The target is a probable thioesterase from Pseudomonadota.

Target sequence: MARIKIELPDHFAFSTALPIYLSQINYGGHLDNALLLTLVSEARSRYFQSLGYTELDVEGLGIVLADAAVQYRSEAFHGETMVVDMAAEDFNRYGCDLIWRMCDQASGREVARGKSGIVFFDYGKRAIAEVPAAFRARFS

Starting minibinder sequence: GNHPFPYSYFYNIYFYKDGELVEKLAVLRFVDEPEEAIERLNEDIFMDDEVDKVVVELVFARRH

Structure prediction before any mutation:
Amino acid sequence: MARIKIELPDHFAFSTALPIYLSQINYGGHLDNALLLTLVSEARSRYFQSLGYTELDVEGLGIVLADAAVQYRSEAFHGETMVVDMAAEDFNRYGCDLIWRMCDQASGREVARGKSGIVFFDYGKRAIAEVPAAFRARFS
Amino acid sequence: GNHPFPYSYFYNIYFYKDGELVEKLAVLRFVDEPEEAIERLNEDIFMDDEVDKVVVELVFARRH
């Protein structure tokens, strides 16, 4: 058993569906492990858009990825559509984790789950910044 | 472009028990110094009653 544990929330307020394109398939005939993270990046962009933001402007600050962990549960294939659920959790002074789960739309099979650690960044000062109070308040 | 961390590391970690794959993880780390990624990797690796072999595959290491 891995020591990295991805505990999912009871409820995901956001979900989006992302088809797998042929360019994302590796030599073994399934979704490439690294290219799976590009689907998560698209889901993250849509997540912030659903809140009225962009990744470059959340209350005047940008979002940057600081780390990510993925637990692979099954393979995904061209022709499948991935449903990505996402939620913000584990806020600290400078950011939070975006907890996500990726499942095949047709079967419900879990393909992967993970978390993406984000930090807020002030591009004008070129410095990591505190989580905006208005953003944090959306999750109280 | 304007990323606050100058280095990124992406690695797969494969955990085995008795020759069978029991866990597959990927980790992406953005760090200020390469040494930090090595320290983080050491924290990601473990062995116990359910894991007797670990294989780490560095997929890429980049300077931004």

Every structure and binding effect described here is computed, not measured.

What happens when the starting binder takes H3Q, F5W and L28V together?

Prediction: The modelled interface deteriorates, and the start remains the incumbent. In the binder's opening loop, W5 keeps the contacts of F5 with target A66, V119 and I128 and adds V64, while Q3, like H3, only grazes the target. On the second strand, V28 retains the backbone hydrogen bond to target A68 and also rests against it. These contacts do not explain the decline.

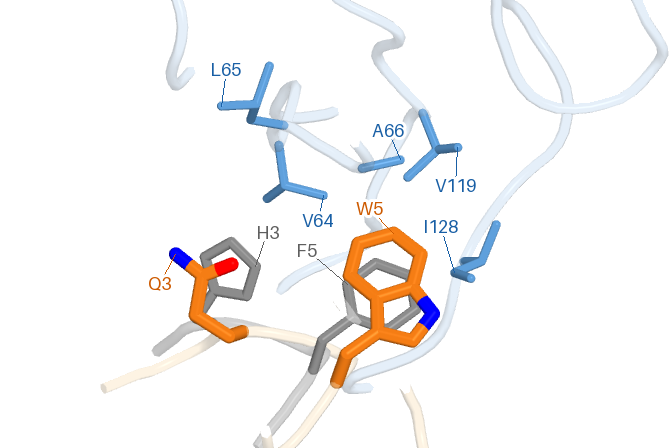
F5W and H3Q, with old side chains in gray, new ones in orange, and target V64, L65, A66, V119 and I128 in blue. Dashes in these pictures mark polar contacts in a single prediction; the text goes by what most predictions agree on, which may be fewer bonds.

How does A26W, on the binder's second strand, compare with the incumbent?

Prediction: This design is predicted to bind more weakly. A26 forms a backbone hydrogen bond with target V70 and lies against Y72. Tryptophan keeps both, adds contact with target N33, L37 and V70, and hydrogen-bonds to N33. However, binder F10 shifts from target A34 to N33, suggesting that the large ring crowds its neighbor.

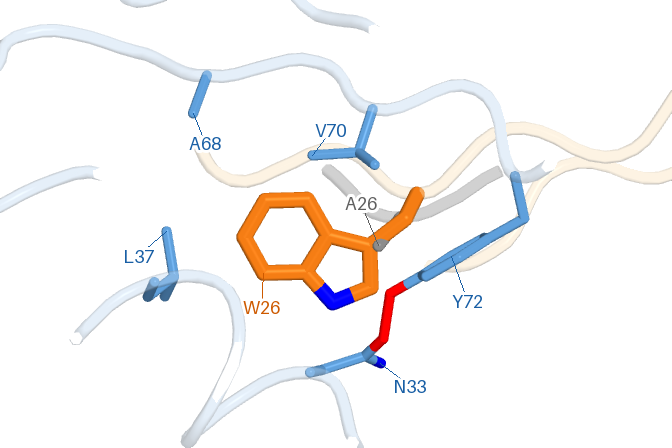
A26W beside target N33, L37, A68, V70 and Y72.

What does F46E do in the loop after the binder's helix?

Prediction: The calculation favors it, making this design the incumbent. F46 lies along target M1, A2 and R3, whereas E46 touches only M1. Elsewhere, binder P4 gains contact with target I128. An acidic side chain may suit the surroundings of target R3 and K5 better than an aromatic ring does, although E46 makes no salt bridge.

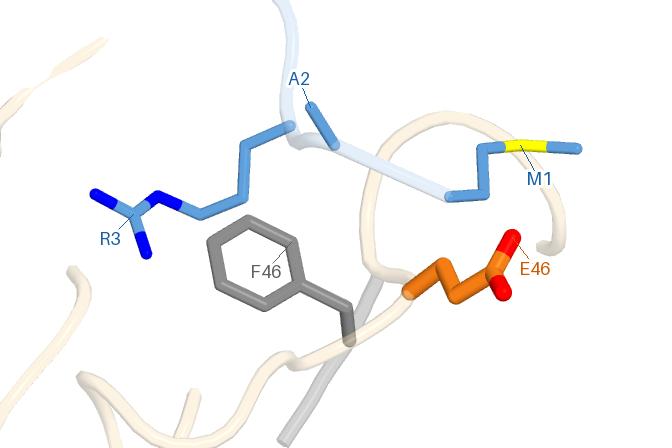
F46E beside target M1, A2 and R3.

With E46 carried forward, what is the effect of F10V on the first strand?

Prediction: The replacement is predicted to weaken binding. F10 reaches the helical target residues A34 and L37, but valine makes no lasting contact with the target. It is probably too short to reach this nonpolar patch, and a new salt bridge between binder E50 and target R3 does not make up the difference.

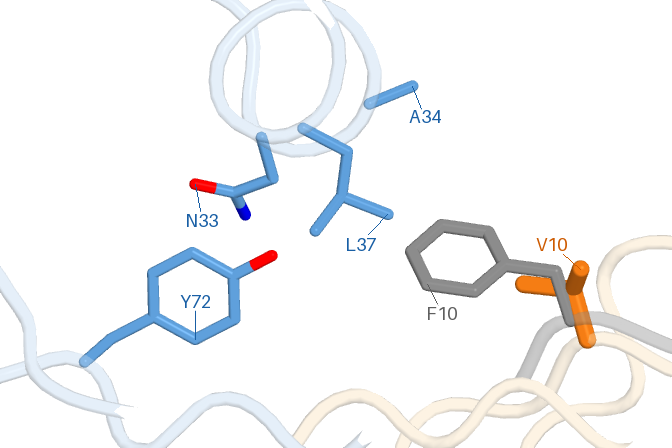
F10V with target N33, A34, L37 and Y72.

How does D44W fare in the binder's helix?

Prediction: It is disfavored by the calculation. Aspartate and tryptophan both sit against target I4, and binder L28 gains contact with target L37, so the contacts offer no clear reason. One possibility is that losing a negative charge near the target's basic N-terminus is costly.

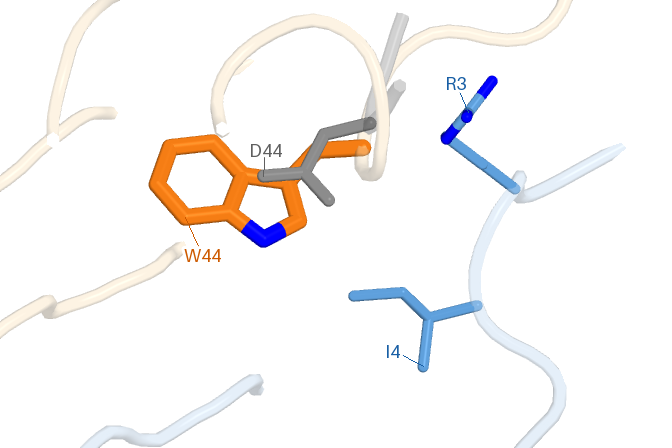
D44W near target R3 and I4.

What follows from combining F10M, F15Y and K24R?

Prediction: The modelled interface improves, and all three replacements enter the incumbent. On the second strand, R24 preserves lysine's backbone hydrogen bond and packing with target Y72, adding a hydrogen bond to N33 and a salt bridge with E75. Arginine's broad charged end is well suited to such polar partners. On the first strand, M10 touches target L37 but not A34, and Y15 lies against target R3 as F15 does. Binder D48 and E50 also gain salt bridges with target K5 and R3, respectively. No single replacement can be credited.

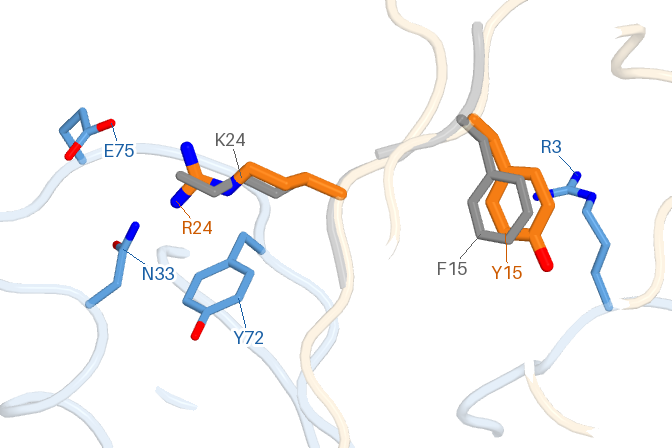
K24R and F15Y with target R3, N33, Y72 and E75.

What if M10F and Y15F restore the starting residues, alongside L25A?

Prediction: Weaker binding is predicted, so the incumbent stays. F10 regains target A34, and F15 touches target I4 as well as R3. On the second strand, L25 rests against target Q71, while A25 contacts I4 instead, and binder E23 loses its hydrogen bond to Q71. A looser hold around Q71 may matter, but so may the missing tyrosine hydroxyl.

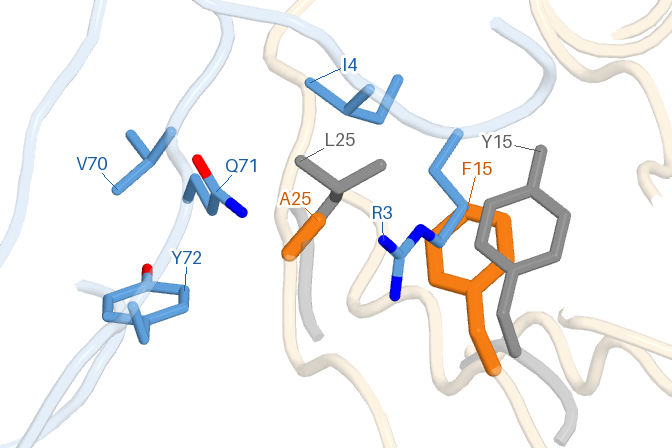
L25A and Y15F with target R3, I4, V70, Q71 and Y72.

What comes of removing a methyl group with A26G?

Prediction: The modelled interface is about as good as before, and the incumbent keeps alanine. Glycine gives up contact with target Y72 but retains the backbone hydrogen bond to V70, while binder R40 loses its salt bridge with target D67. Together with A26W, this suggests that the position depends on backbone pairing and is best kept small.

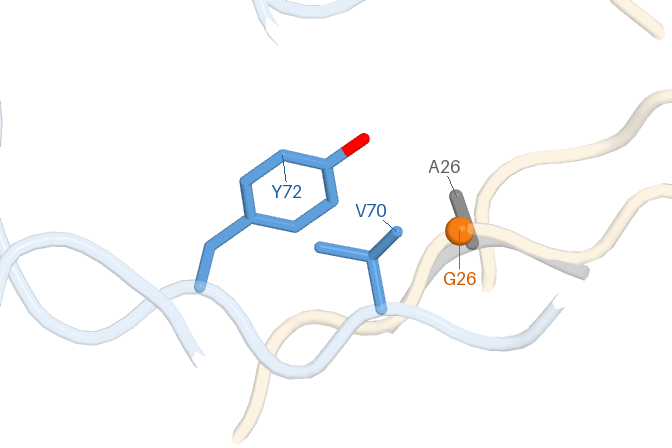
A26G beside target V70 and Y72.

How does A26G behave when joined by M10F and R29Y?

Prediction: This design is predicted to bind more tightly and becomes the incumbent. F10 spans target A34 and L37, where methionine reaches only L37, and G26 stays paired with target V70. Y29 merely brushes target A66 and D67, giving up arginine's salt bridge to D67. Elsewhere, binder N12 gains a hydrogen bond to target N33, and binder L25 and L28 settle against target I4 and L37, respectively. Since A26G alone is neutral, the gain presumably involves one or both of the other replacements.

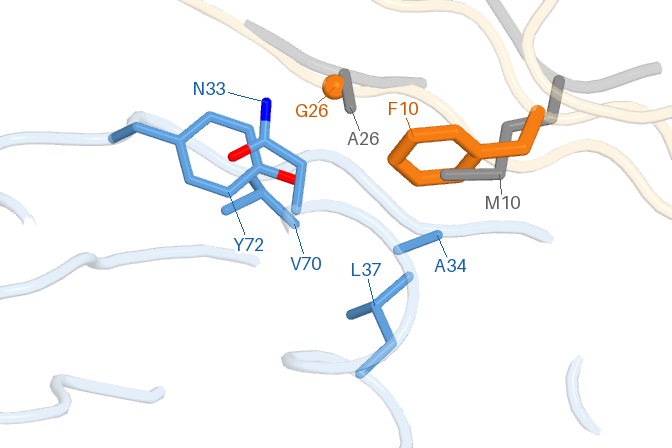
A26G and M10F with target N33, A34, L37, V70 and Y72.

Where do Y15L, V51S and V59R take the new incumbent?

Prediction: The modelled interface deteriorates sharply. In the incumbent, Y15 and the loop residue V51 both lie against target R3, while V59, on the third strand, hardly meets target A34. The altered binder cannot be placed reliably on the target, so its contacts are unknown. Lost support around R3 and a disturbed binder fold are both possible causes.

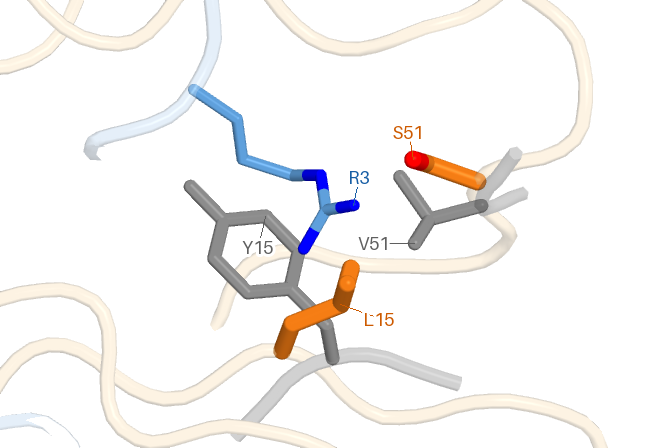
Y15L and V51S near target R3, with the variant laid onto the earlier design's pose.

What does H3S change in the opening loop?

Prediction: Predicted binding is essentially unchanged, and the incumbent stands. H3 hydrogen-bonds to the backbone of target L65, whereas serine finds no consistent partner. That bond, close to the binder's end, appears to contribute little.

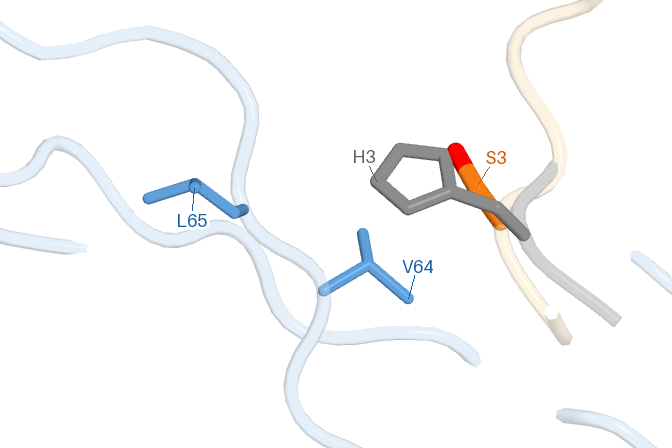
H3S beside target V64 and L65.

And what of P4V, one position along?

Prediction: The calculation has no clear preference, so proline stays. Both side chains nestle against target V64 and F121, suggesting that a compact nonpolar group serves here with or without proline's ring.

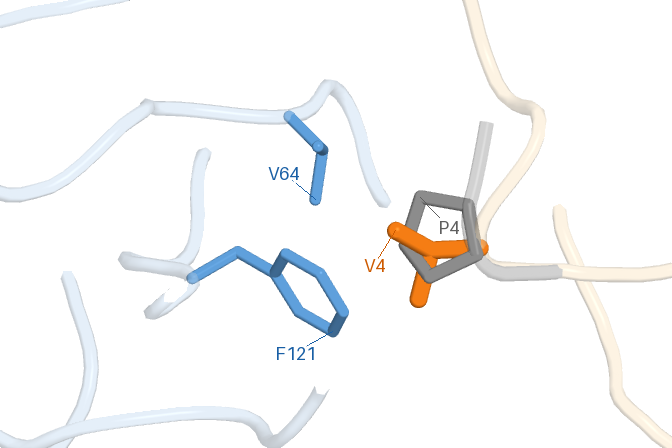
P4V beside target V64 and F121.

How do P4I, F10G and R24F perform together?

Prediction: The calculation disfavors the combination. Binder I4 keeps proline's contacts with target V64 and F121, but G10 has no side chain to reach A34 and L37. F24 holds on to target Y72 while losing arginine's hydrogen bond to N33, and binder N12 loses its bond to N33 too. The result fits the effect of F10V, though position 10 is not isolated here.

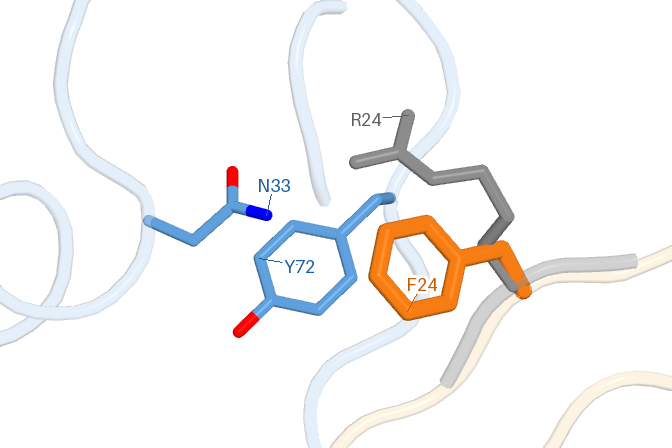
R24F with target N33 and Y72.

What is the outcome of Y15Q, R24D and L28A?

Prediction: Binding is predicted to be much weaker. Q15 loses tyrosine's contact with target R3, D24 lacks arginine's hydrogen bond to target N33, and A28 no longer reaches target L37. Binder D48 also loses its salt bridge with R3. The backbone hydrogen bonds at binder positions 24 and 28 survive, which suggests that strand pairing needs side-chain support.

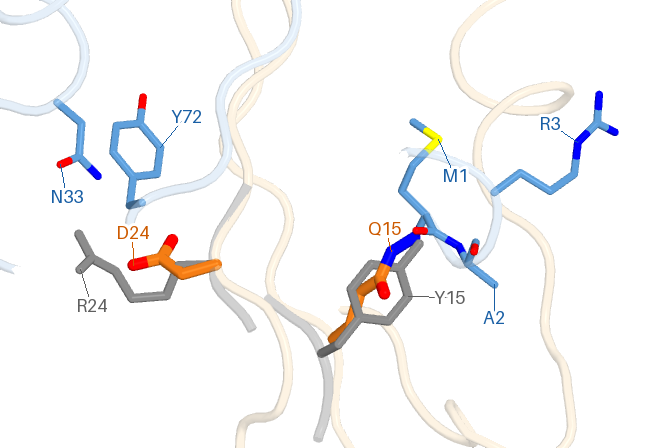
R24D and Y15Q with target M1, A2, R3, N33 and Y72.

What happens with E23D, G26A and F30Y, all on the second strand?

Prediction: The design comes out about level with the incumbent, which is retained. D23 preserves glutamate's salt bridge with target R3 and hydrogen bond to Q71, and A26 restores contact with target Y72. Y30, like F30, lies against target L65 and A66 and pairs with the A66 backbone. These conservative replacements leave the main interactions intact.

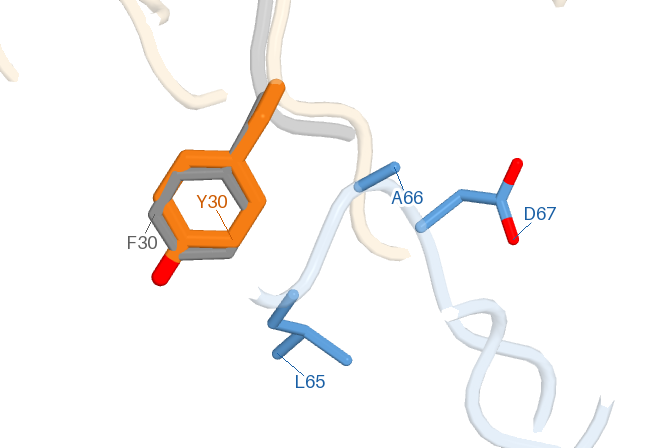
F30Y beside target L65, A66 and D67.

What if E23D and G26A are paired with Y15F instead?

Prediction: This set is predicted to weaken binding. A26 again touches target Y72, and F15 still meets target R3. However, D23 keeps only its bond to target Q71, and binder D48, E50 and V51 lose contacts with R3. Comparison with the previous design suggests that the Y15 hydroxyl helps organize this cluster, although the two also differ at position 30.

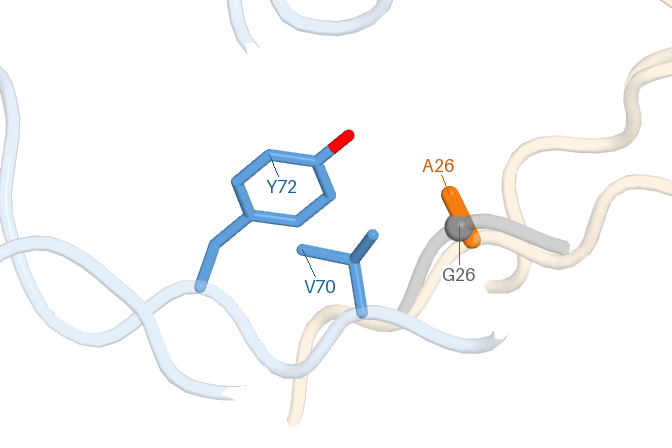
G26A beside target V70 and Y72.

The best design overall is the incumbent established by M10F, A26G and R29Y. It differs from the start by F15Y, K24R, A26G, R29Y and F46E, is strongly favored over it by the calculation, and has a confidently modelled interface.

Final sequence: GNHPFPYSYFYNIYYYKDGELVERLGVLYFVDEPEEAIERLNEDIEMDDEVDKVVVELVFARRH

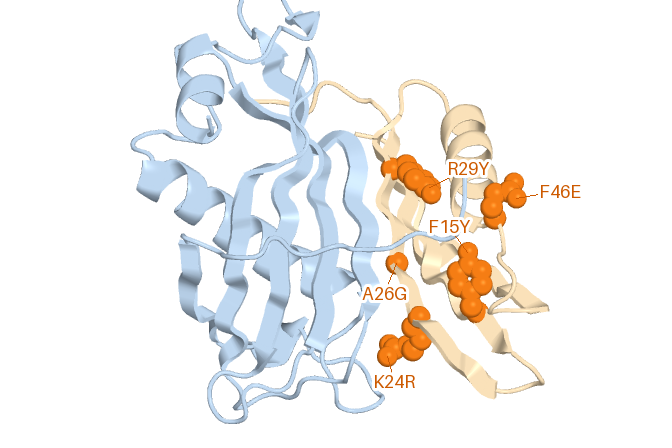
The whole final complex, with the target in pale blue, the binder in pale orange, and side chains that differ from the start as orange spheres.

The predictions favor a binder strand whose positions 24, 26, 28 and 30 pair with the backbone of target Y72, V70, A68 and A66. Along it, the preferred design has arginine at 24 to reach target N33, leucines at 25 and 28, a small residue at 26 and an aromatic ring at 30. Phenylalanine at binder position 10 covers target A34 and L37, and proline or valine at 4 suits target V64 and F121. Around the target's basic N-terminus, the predictions favor binder Y15 and V51 amid acidic residues at 23, 44, 46, 48 and 50.

They disfavor tryptophan at binder position 26 or 44, phenylalanine at 46, and a short side chain at 10. Designs that give up Y15, R24, L25 or L28 are also disfavored, though that evidence comes only from combined replacements.